User: I have a starting design, an 81-residue minibinder against a DUF416 domain-containing protein from Pedobacter. How does it sit?

Target: MNATQFYEQLSDQLSILPKNQRIAFAVNICDRLLPDYIDFYAQFNWGNPDILKRSIQCAKNAIANVVDEHEVKQLLAELEAVLPDTEEFTDPLGTYALNAACALFELLEYLLNQEIDHLLNISSTITDTIDFKLSELEEDLNEDEILNHPEMLKEWHHQLQISK

Starting design: MRRKVRFILKAYFNLLKIKYPSVLKAEQERIYQKYLNQLEDVIEAVDKTGLSEDEKNKILFDALLELKSKMTAAFKEAAAQ

Computed backbone of the complex, before any changes:
Amino acid sequence: MNATQFYEQLSDQLSILPKNQRIAFAVNICDRLLPDYIDFYAQFNWGNPDILKRSIQCAKNAIANVVDEHEVKQLLAELEAVLPDTEEFTDPLGTYALNAACALFELLEYLLNQEIDHLLNISSTITDTIDFKLSELEEDLNEDEILNHPEMLKEWHHQLQISK
Amino acid sequence: MRRKVRFILKAYFNLLKIKYPSVLKAEQERIYQKYLNQLEDVIEAVDKTGLSEDEKNKILFDALLELKSKMTAAFKEAAAQ
Repeated sequence: MNATQFYEQLSDQLSILPKNQRIAFAVNICDRLLPDYIDFYAQFNWGNPDILKRSIQCAKNAIANVVDEHEVKQLLAELEAVLPDTEEFTDPLGTYALNAACALFELLEYLLNQEIDHLLNISSTITDTIDFKLSELEEDLNEDEILNHPEMLKEWHHQLQISK
Repeated sequence: MRRKVRFILKAYFNLLKIKYPSVLKAEQERIYQKYLNQLEDVIEAVDKTGLSEDEKNKILFDALLELKSKMTAAFKEAAAQ
């Protein structure tokens, strides 16, 4: 399976899922990205992880309940204020944290407009983070070795499992 | 270094989409693709040199900083229209 085949199959699976299962798919990813933001906050003493935690809880509540659009719009504004600017934070931790926050921003936007592209963007965000983390860990890997890496294939398989 | 500069440019694009939501999605994508293509041209050119890895990495990092700045300016200009 290559990246093109992965995203085509993911898009097909997400397209037939009910809304609450789409939200659960995205919550799973945002939960797994959250530690990157927490690590950034601990190292640089900047940002606010509680805004991300509250945003995840808001999305979790939307799995079983009507979306509180007022709360979602408030959280979008709060989250925008705590996105790390990579001009100020050139360390990879800042980029990992930005990805975590952007994925969650996409999820909150999905709660309002239900556009599938948000879910694909969330998927690509964690996939990009894993891709880069692998290239940092194993400096001699070429592009094909990264794309076929057991940890990359594990992430793709996991996303396809939880989007069934 | 090549993967690092691509990774940072895409993450920065995602930030700009949030900061400038009035820019149409198609225009956001066109701006990103323009500066990604310029980054790829620099990567290709640097790969053909006989420079040391440290010299190559400095050129790529400087190119990244310039392209982030240009991409920001393009988003600001598009948002003002």

Expert: Binder helix 1 supplies most of the interface. Its R3 and K10 form salt bridges with target D131 and D128, F7 lies against a patch including target Y96 and F132, and L15 and I18 cover the area around target L83. From helix 2, K25 pairs with target D117, and from helix 3, K68 hydrogen-bonds to target T86. All structures and binding outcomes here come from computation, not measurement.

User: What does K17->S do in binder helix 1?

Expert: Predicted affinity decreases. K17 only grazes target E106 and N121, and serine keeps no stable contact. Elsewhere, the binder's K25 salt bridge and one K68 hydrogen bond disappear, so the cost may be indirect.

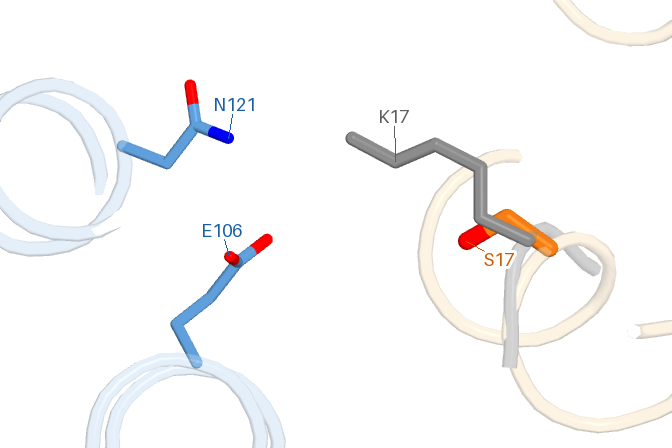
K17->S near target E106 and N121, with the old side chain gray, the new one orange and target residues blue. In every panel, a dashed line is a polar contact in that particular model; a bond that most other predictions lack is treated as absent in the text.

User: What about R3->Y together with A11->Y?

Expert: The pair is predicted to be tolerated, without gain. Position 3 loses its salt bridge to target D131, while Y11, much larger than alanine, meets target L98 and C102 and hydrogen-bonds to N99. The binder also sits differently, so the effects are hard to separate.

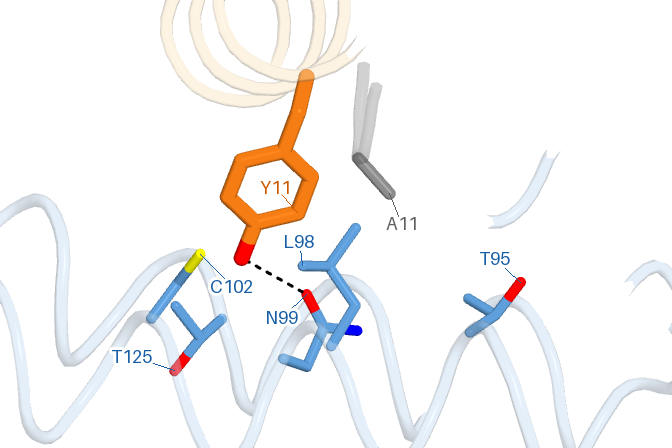
A11->Y beside target L98, N99 and C102.

User: And R3->T alone?

Expert: Predicted binding is weaker. Threonine touches target D131, S135 and I146 but has no charge to pair with D131. Binder K68 also loses its hydrogen bonds to target T86, and either loss could contribute.

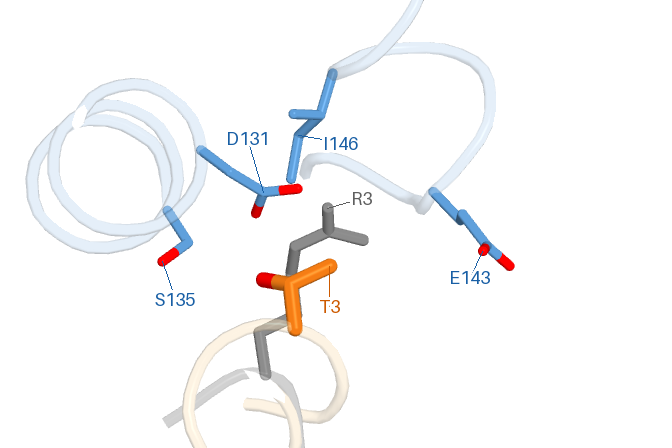
R3->T with target D131, S135 and I146.

User: How do K4->M and N14->I fare together?

Expert: They are strongly disfavored by the calculation. M4 rests on target F132 as lysine does, and I14 presses against target C102, which asparagine only brushes. These contacts don't explain so large a drop, and neither substitution can be singled out.

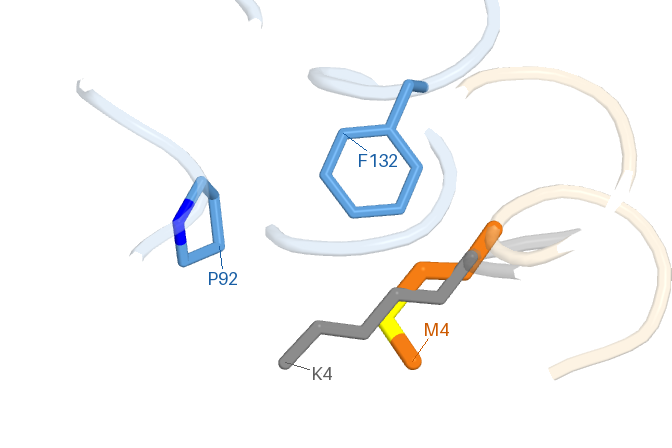
K4->M near target P92 and F132.

User: What happens with K19->M?

Expert: Predicted affinity is essentially unchanged. Methionine makes fuller contact with target E80 than lysine, but while some contacts appear elsewhere, binder L15 and I18 lose others. The starting sequence remains the working design.

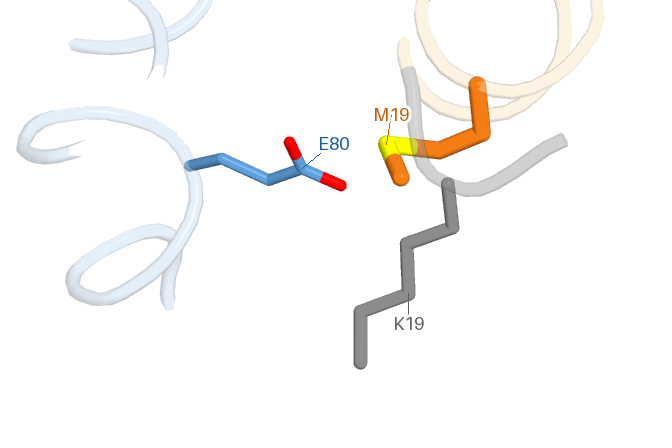
K19->M beside target E80.

User: What about F7->Q with Y12->K?

Expert: Predicted affinity increases, and this variant becomes the working design. Q7 gives up the ring's contacts with target T95, Y96 and T129 but hydrogen-bonds to D131. Where Y12 simply leans on target E87, K12 forms salt bridges with both D85 and E87, plausibly a better match for that acidic loop. Binder K4 also gains a salt bridge to target E136. This comparison alone can't divide the credit.

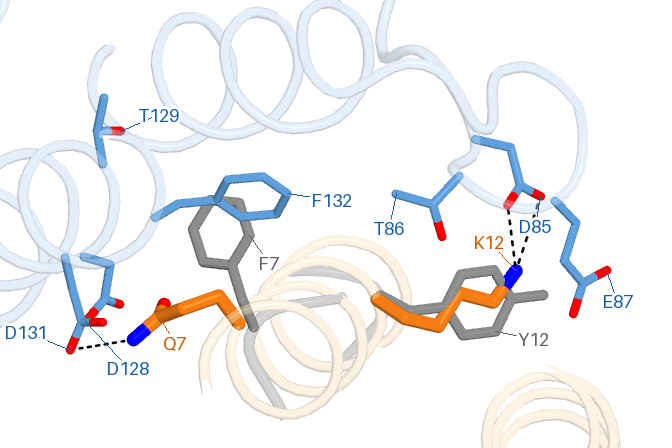
F7->Q and Y12->K with target D85, E87, D128, D131 and F132.

User: From there, what does K4->Y do?

Expert: It is predicted to be damaging. Tyrosine lies against target P92 and F132 but gives up lysine's salt bridges to E136 and E139. Charge pairing seems more useful here than a ring.

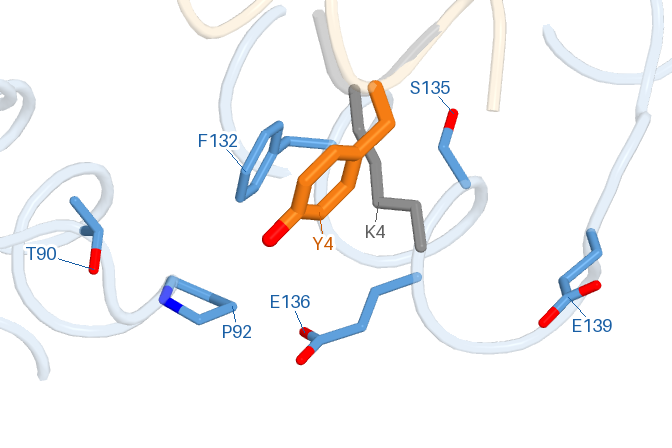
K4->Y among target P92, F132, E136 and E139.

User: And the reversal K12->Y?

Expert: The calculation disfavors it. Tyrosine still touches target E87, but the salt bridges to D85 and E87 are gone. Because binder Q7 stays in place, this variant isolates a benefit of K12, which is kept.

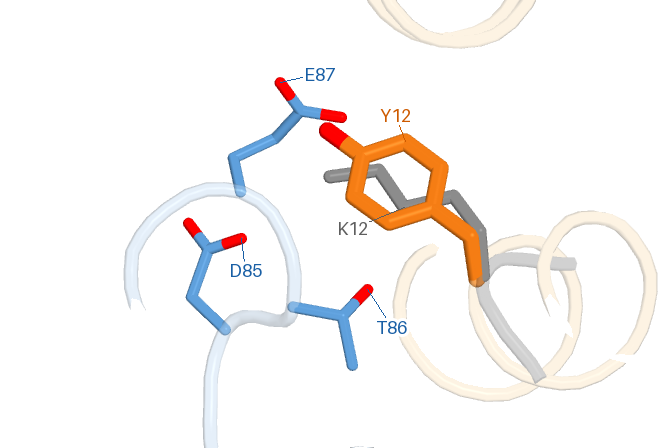
K12->Y beside target D85, T86 and E87.

User: How does I18->K fare?

Expert: Predicted binding weakens. Lysine retains isoleucine's contacts with target L83, C102 and F105 and adds a salt bridge to E106, while binder Q7 loses its hydrogen bond to target D131. Placing a charge on this largely nonpolar patch may cost more than the bridge returns.

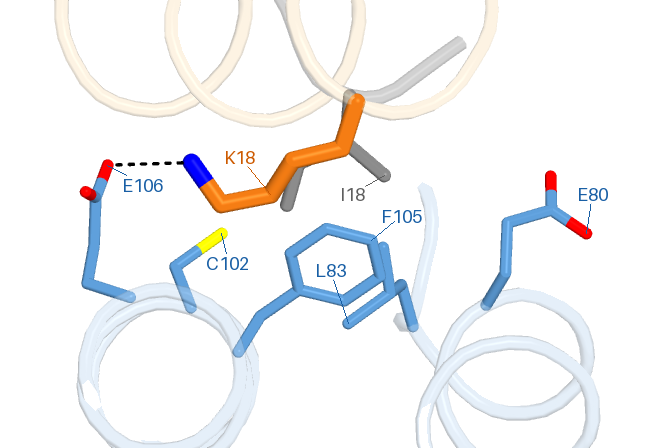
I18->K with target L83, C102, F105 and E106.

User: What about L15->R?

Expert: Predicted affinity holds level, so L15 stays. Arginine preserves the contacts with target L83, D85 and L98, adding a salt bridge to D85 and hydrogen bonds to the backbone of L83 and P84. These may only repay the cost of taking its charge out of water.

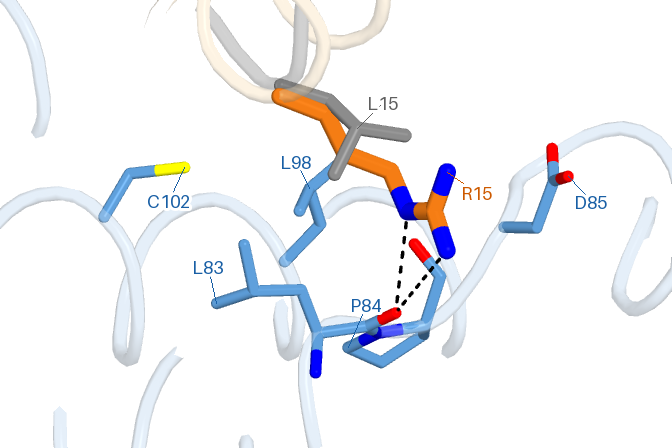
L15->R against target L83, P84, D85 and L98.

User: What does N14->R do?

Expert: Predicted binding is stronger, and R14 joins the working design. Asparagine hardly reaches target C102. Arginine lies along target C102 and T125, hydrogen-bonds to N99 and to both side chain and backbone of S124, and pairs with D128. Its length and branched, charged tip probably let it engage polar groups that asparagine cannot reach.

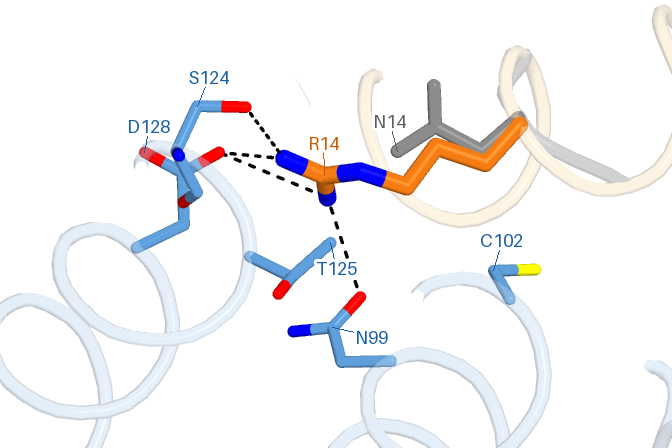
N14->R among target N99, C102, S124, T125 and D128.

User: And K68->Q, in binder helix 3?

Expert: This is predicted to be advantageous and is carried forward. Glutamine keeps the hydrogen bond to target T86 and also settles against T86 and E87. Binder I8, F61 and T72 gain contacts with target T86, T90 and E87, respectively, suggesting a closer fit along the whole loop.

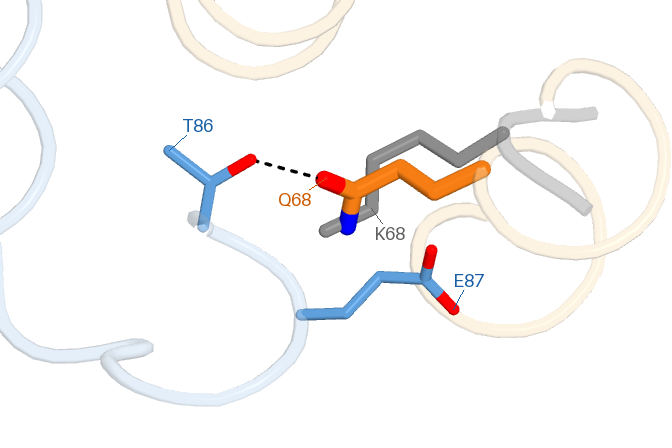
K68->Q beside target T86 and E87.

User: What about I18->R combined with Q68->K?

Expert: Predicted affinity decreases sharply. R18 forms salt bridges with target E106 and E109 but loses contact with E80 and C102. K68 retains only the hydrogen bond to target T86, and binder I8, K12 and R14 each lose some packing. Both substitutions may contribute, since a charge at 18 and lysine at 68 are each disfavored separately.

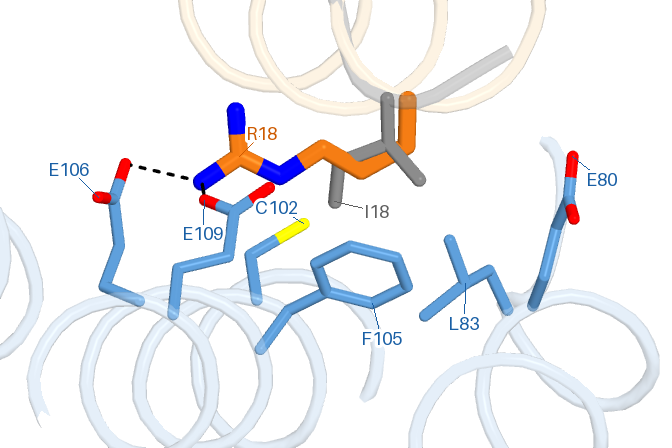
I18->R with target L83, F105, E106 and E109.

User: How does A11->Q fare?

Expert: It is disfavored by the calculation. Alanine sits lightly against target T86, T95, L98 and N99, whereas glutamine presses on T95 and N99. The contacts offer no clear cause, and size alone is doubtful, given the tolerated variant containing Y11.

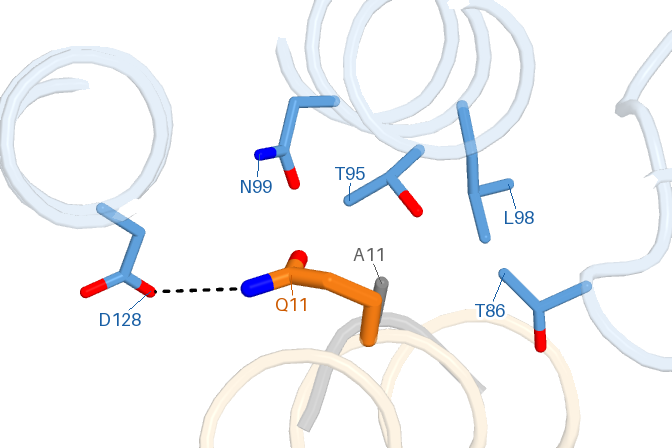
A11->Q near target T86, T95, L98 and N99.

User: What does K25->I do in binder helix 2?

Expert: Predicted binding is about the same. Isoleucine drops the salt bridge to target D117 and makes no lasting contact, so that bridge appears dispensable. The working design keeps K25.

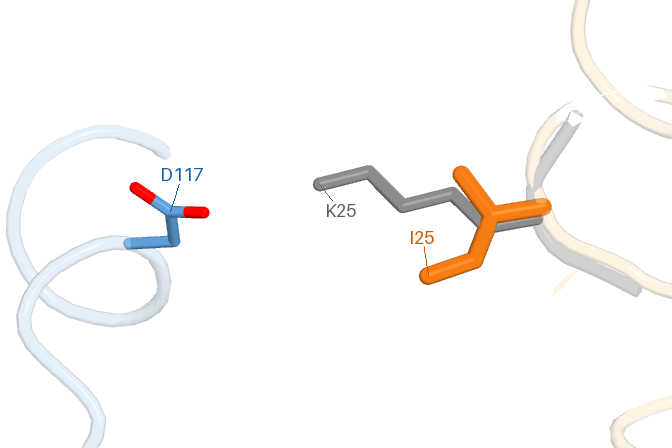
K25->I near target D117.

User: And I18->A with L65->F?

Expert: Together they are predicted to be tolerated, with no advantage, and are not adopted. A18 retains only the contact with target F105, while F65 rests on target E87, which leucine merely skims. New salt bridges from binder K17 and K19 to target E106 and E80 may offset the lost packing.

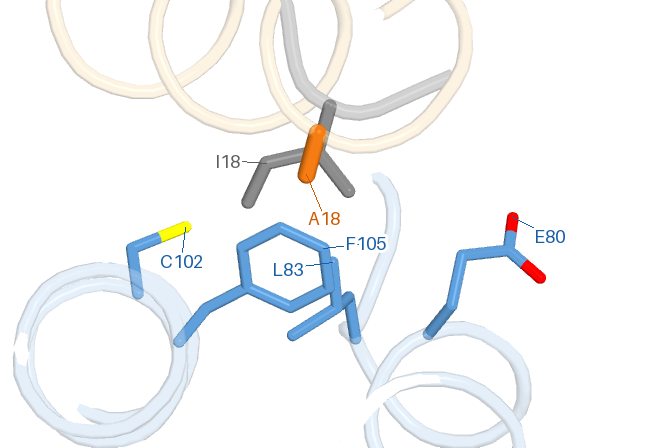
I18->A with target E80, L83, C102 and F105.

User: What happens with F61->L?

Expert: Predicted affinity hardly moves. Leucine loses the ring's contact with target T90, which suggests that this helix 3 contact adds little. F61 stays.

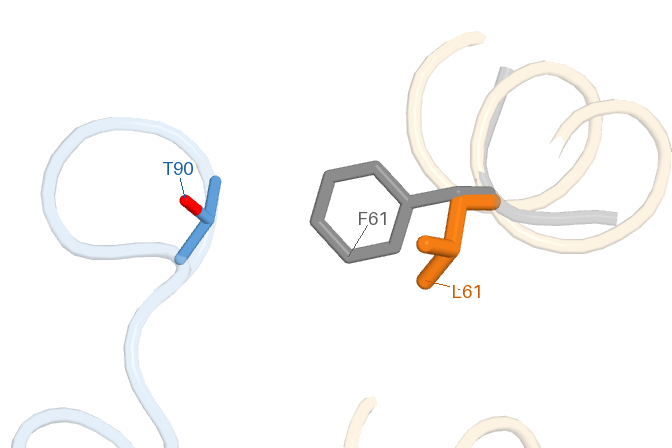
F61->L near target T90.

User: What about R3->N with S69->K?

Expert: The calculation is indifferent, leaving the working design as it is. N3 trades the salt bridge to target D131 for contact with I146, and binder position 69 only grazes target E87 with either side chain. That bridge therefore seems inessential in this variant.

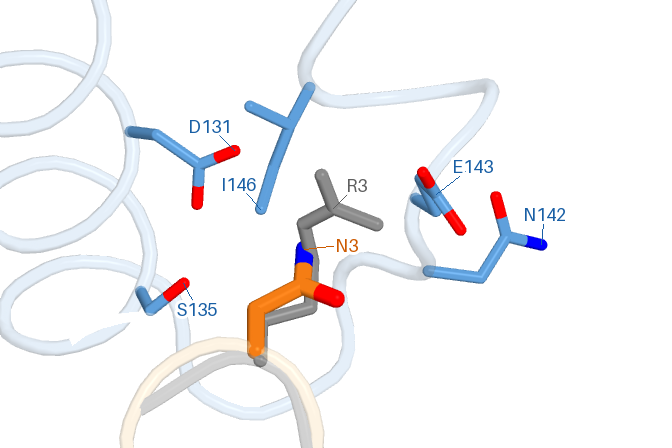
R3->N among target D131, E143 and I146.

User: Which design ranks highest overall?

Expert: The one carrying F7->Q, Y12->K, N14->R and K68->Q. Its predicted binding is far stronger than the starting design's, and its interface is modelled with confidence.

Final design: MRRKVRQILKAKFRLLKIKYPSVLKAEQERIYQKYLNQLEDVIEAVDKTGLSEDEKNKILFDALLELQSKMTAAFKEAAAQ

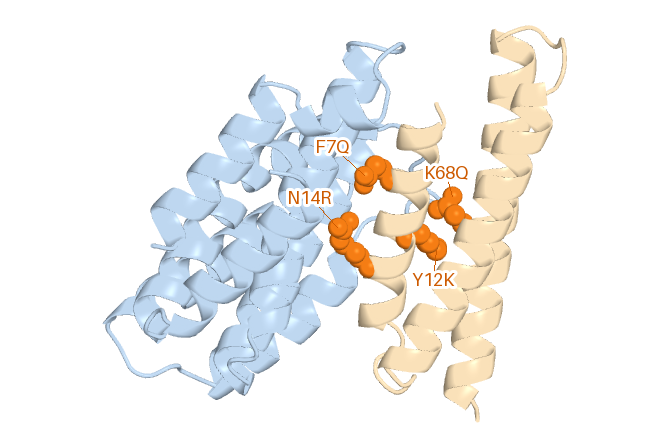
The whole final complex, with the target pale blue, the binder pale orange and side chains that differ from the start as orange spheres.

User: So what does this target want from a binder?

Expert: The predictions favor a helix that presents long, positive side chains to particular acidic sites: binder K4 to target E136, K12 to target D85 and E87, and R14 to target D128 and its polar neighbors N99 and S124. Binder Q7 and K10 also meet target D128, though their individual value is unresolved. Nonpolar L15 and I18 cover the target patch of L83, L98, C102 and F105, and on binder helix 3, neutral Q68 is favored over lysine against the target's T86 loop.

The calculations argue against a positive charge at binder position 18, tyrosine at 4 or 12, threonine at 3, glutamine at 11, serine at 17, and M4 combined with I14. Positions 15, 19, 25 and 61 look more forgiving. An added salt bridge does not by itself raise predicted affinity, so each charge needs surroundings that suit it.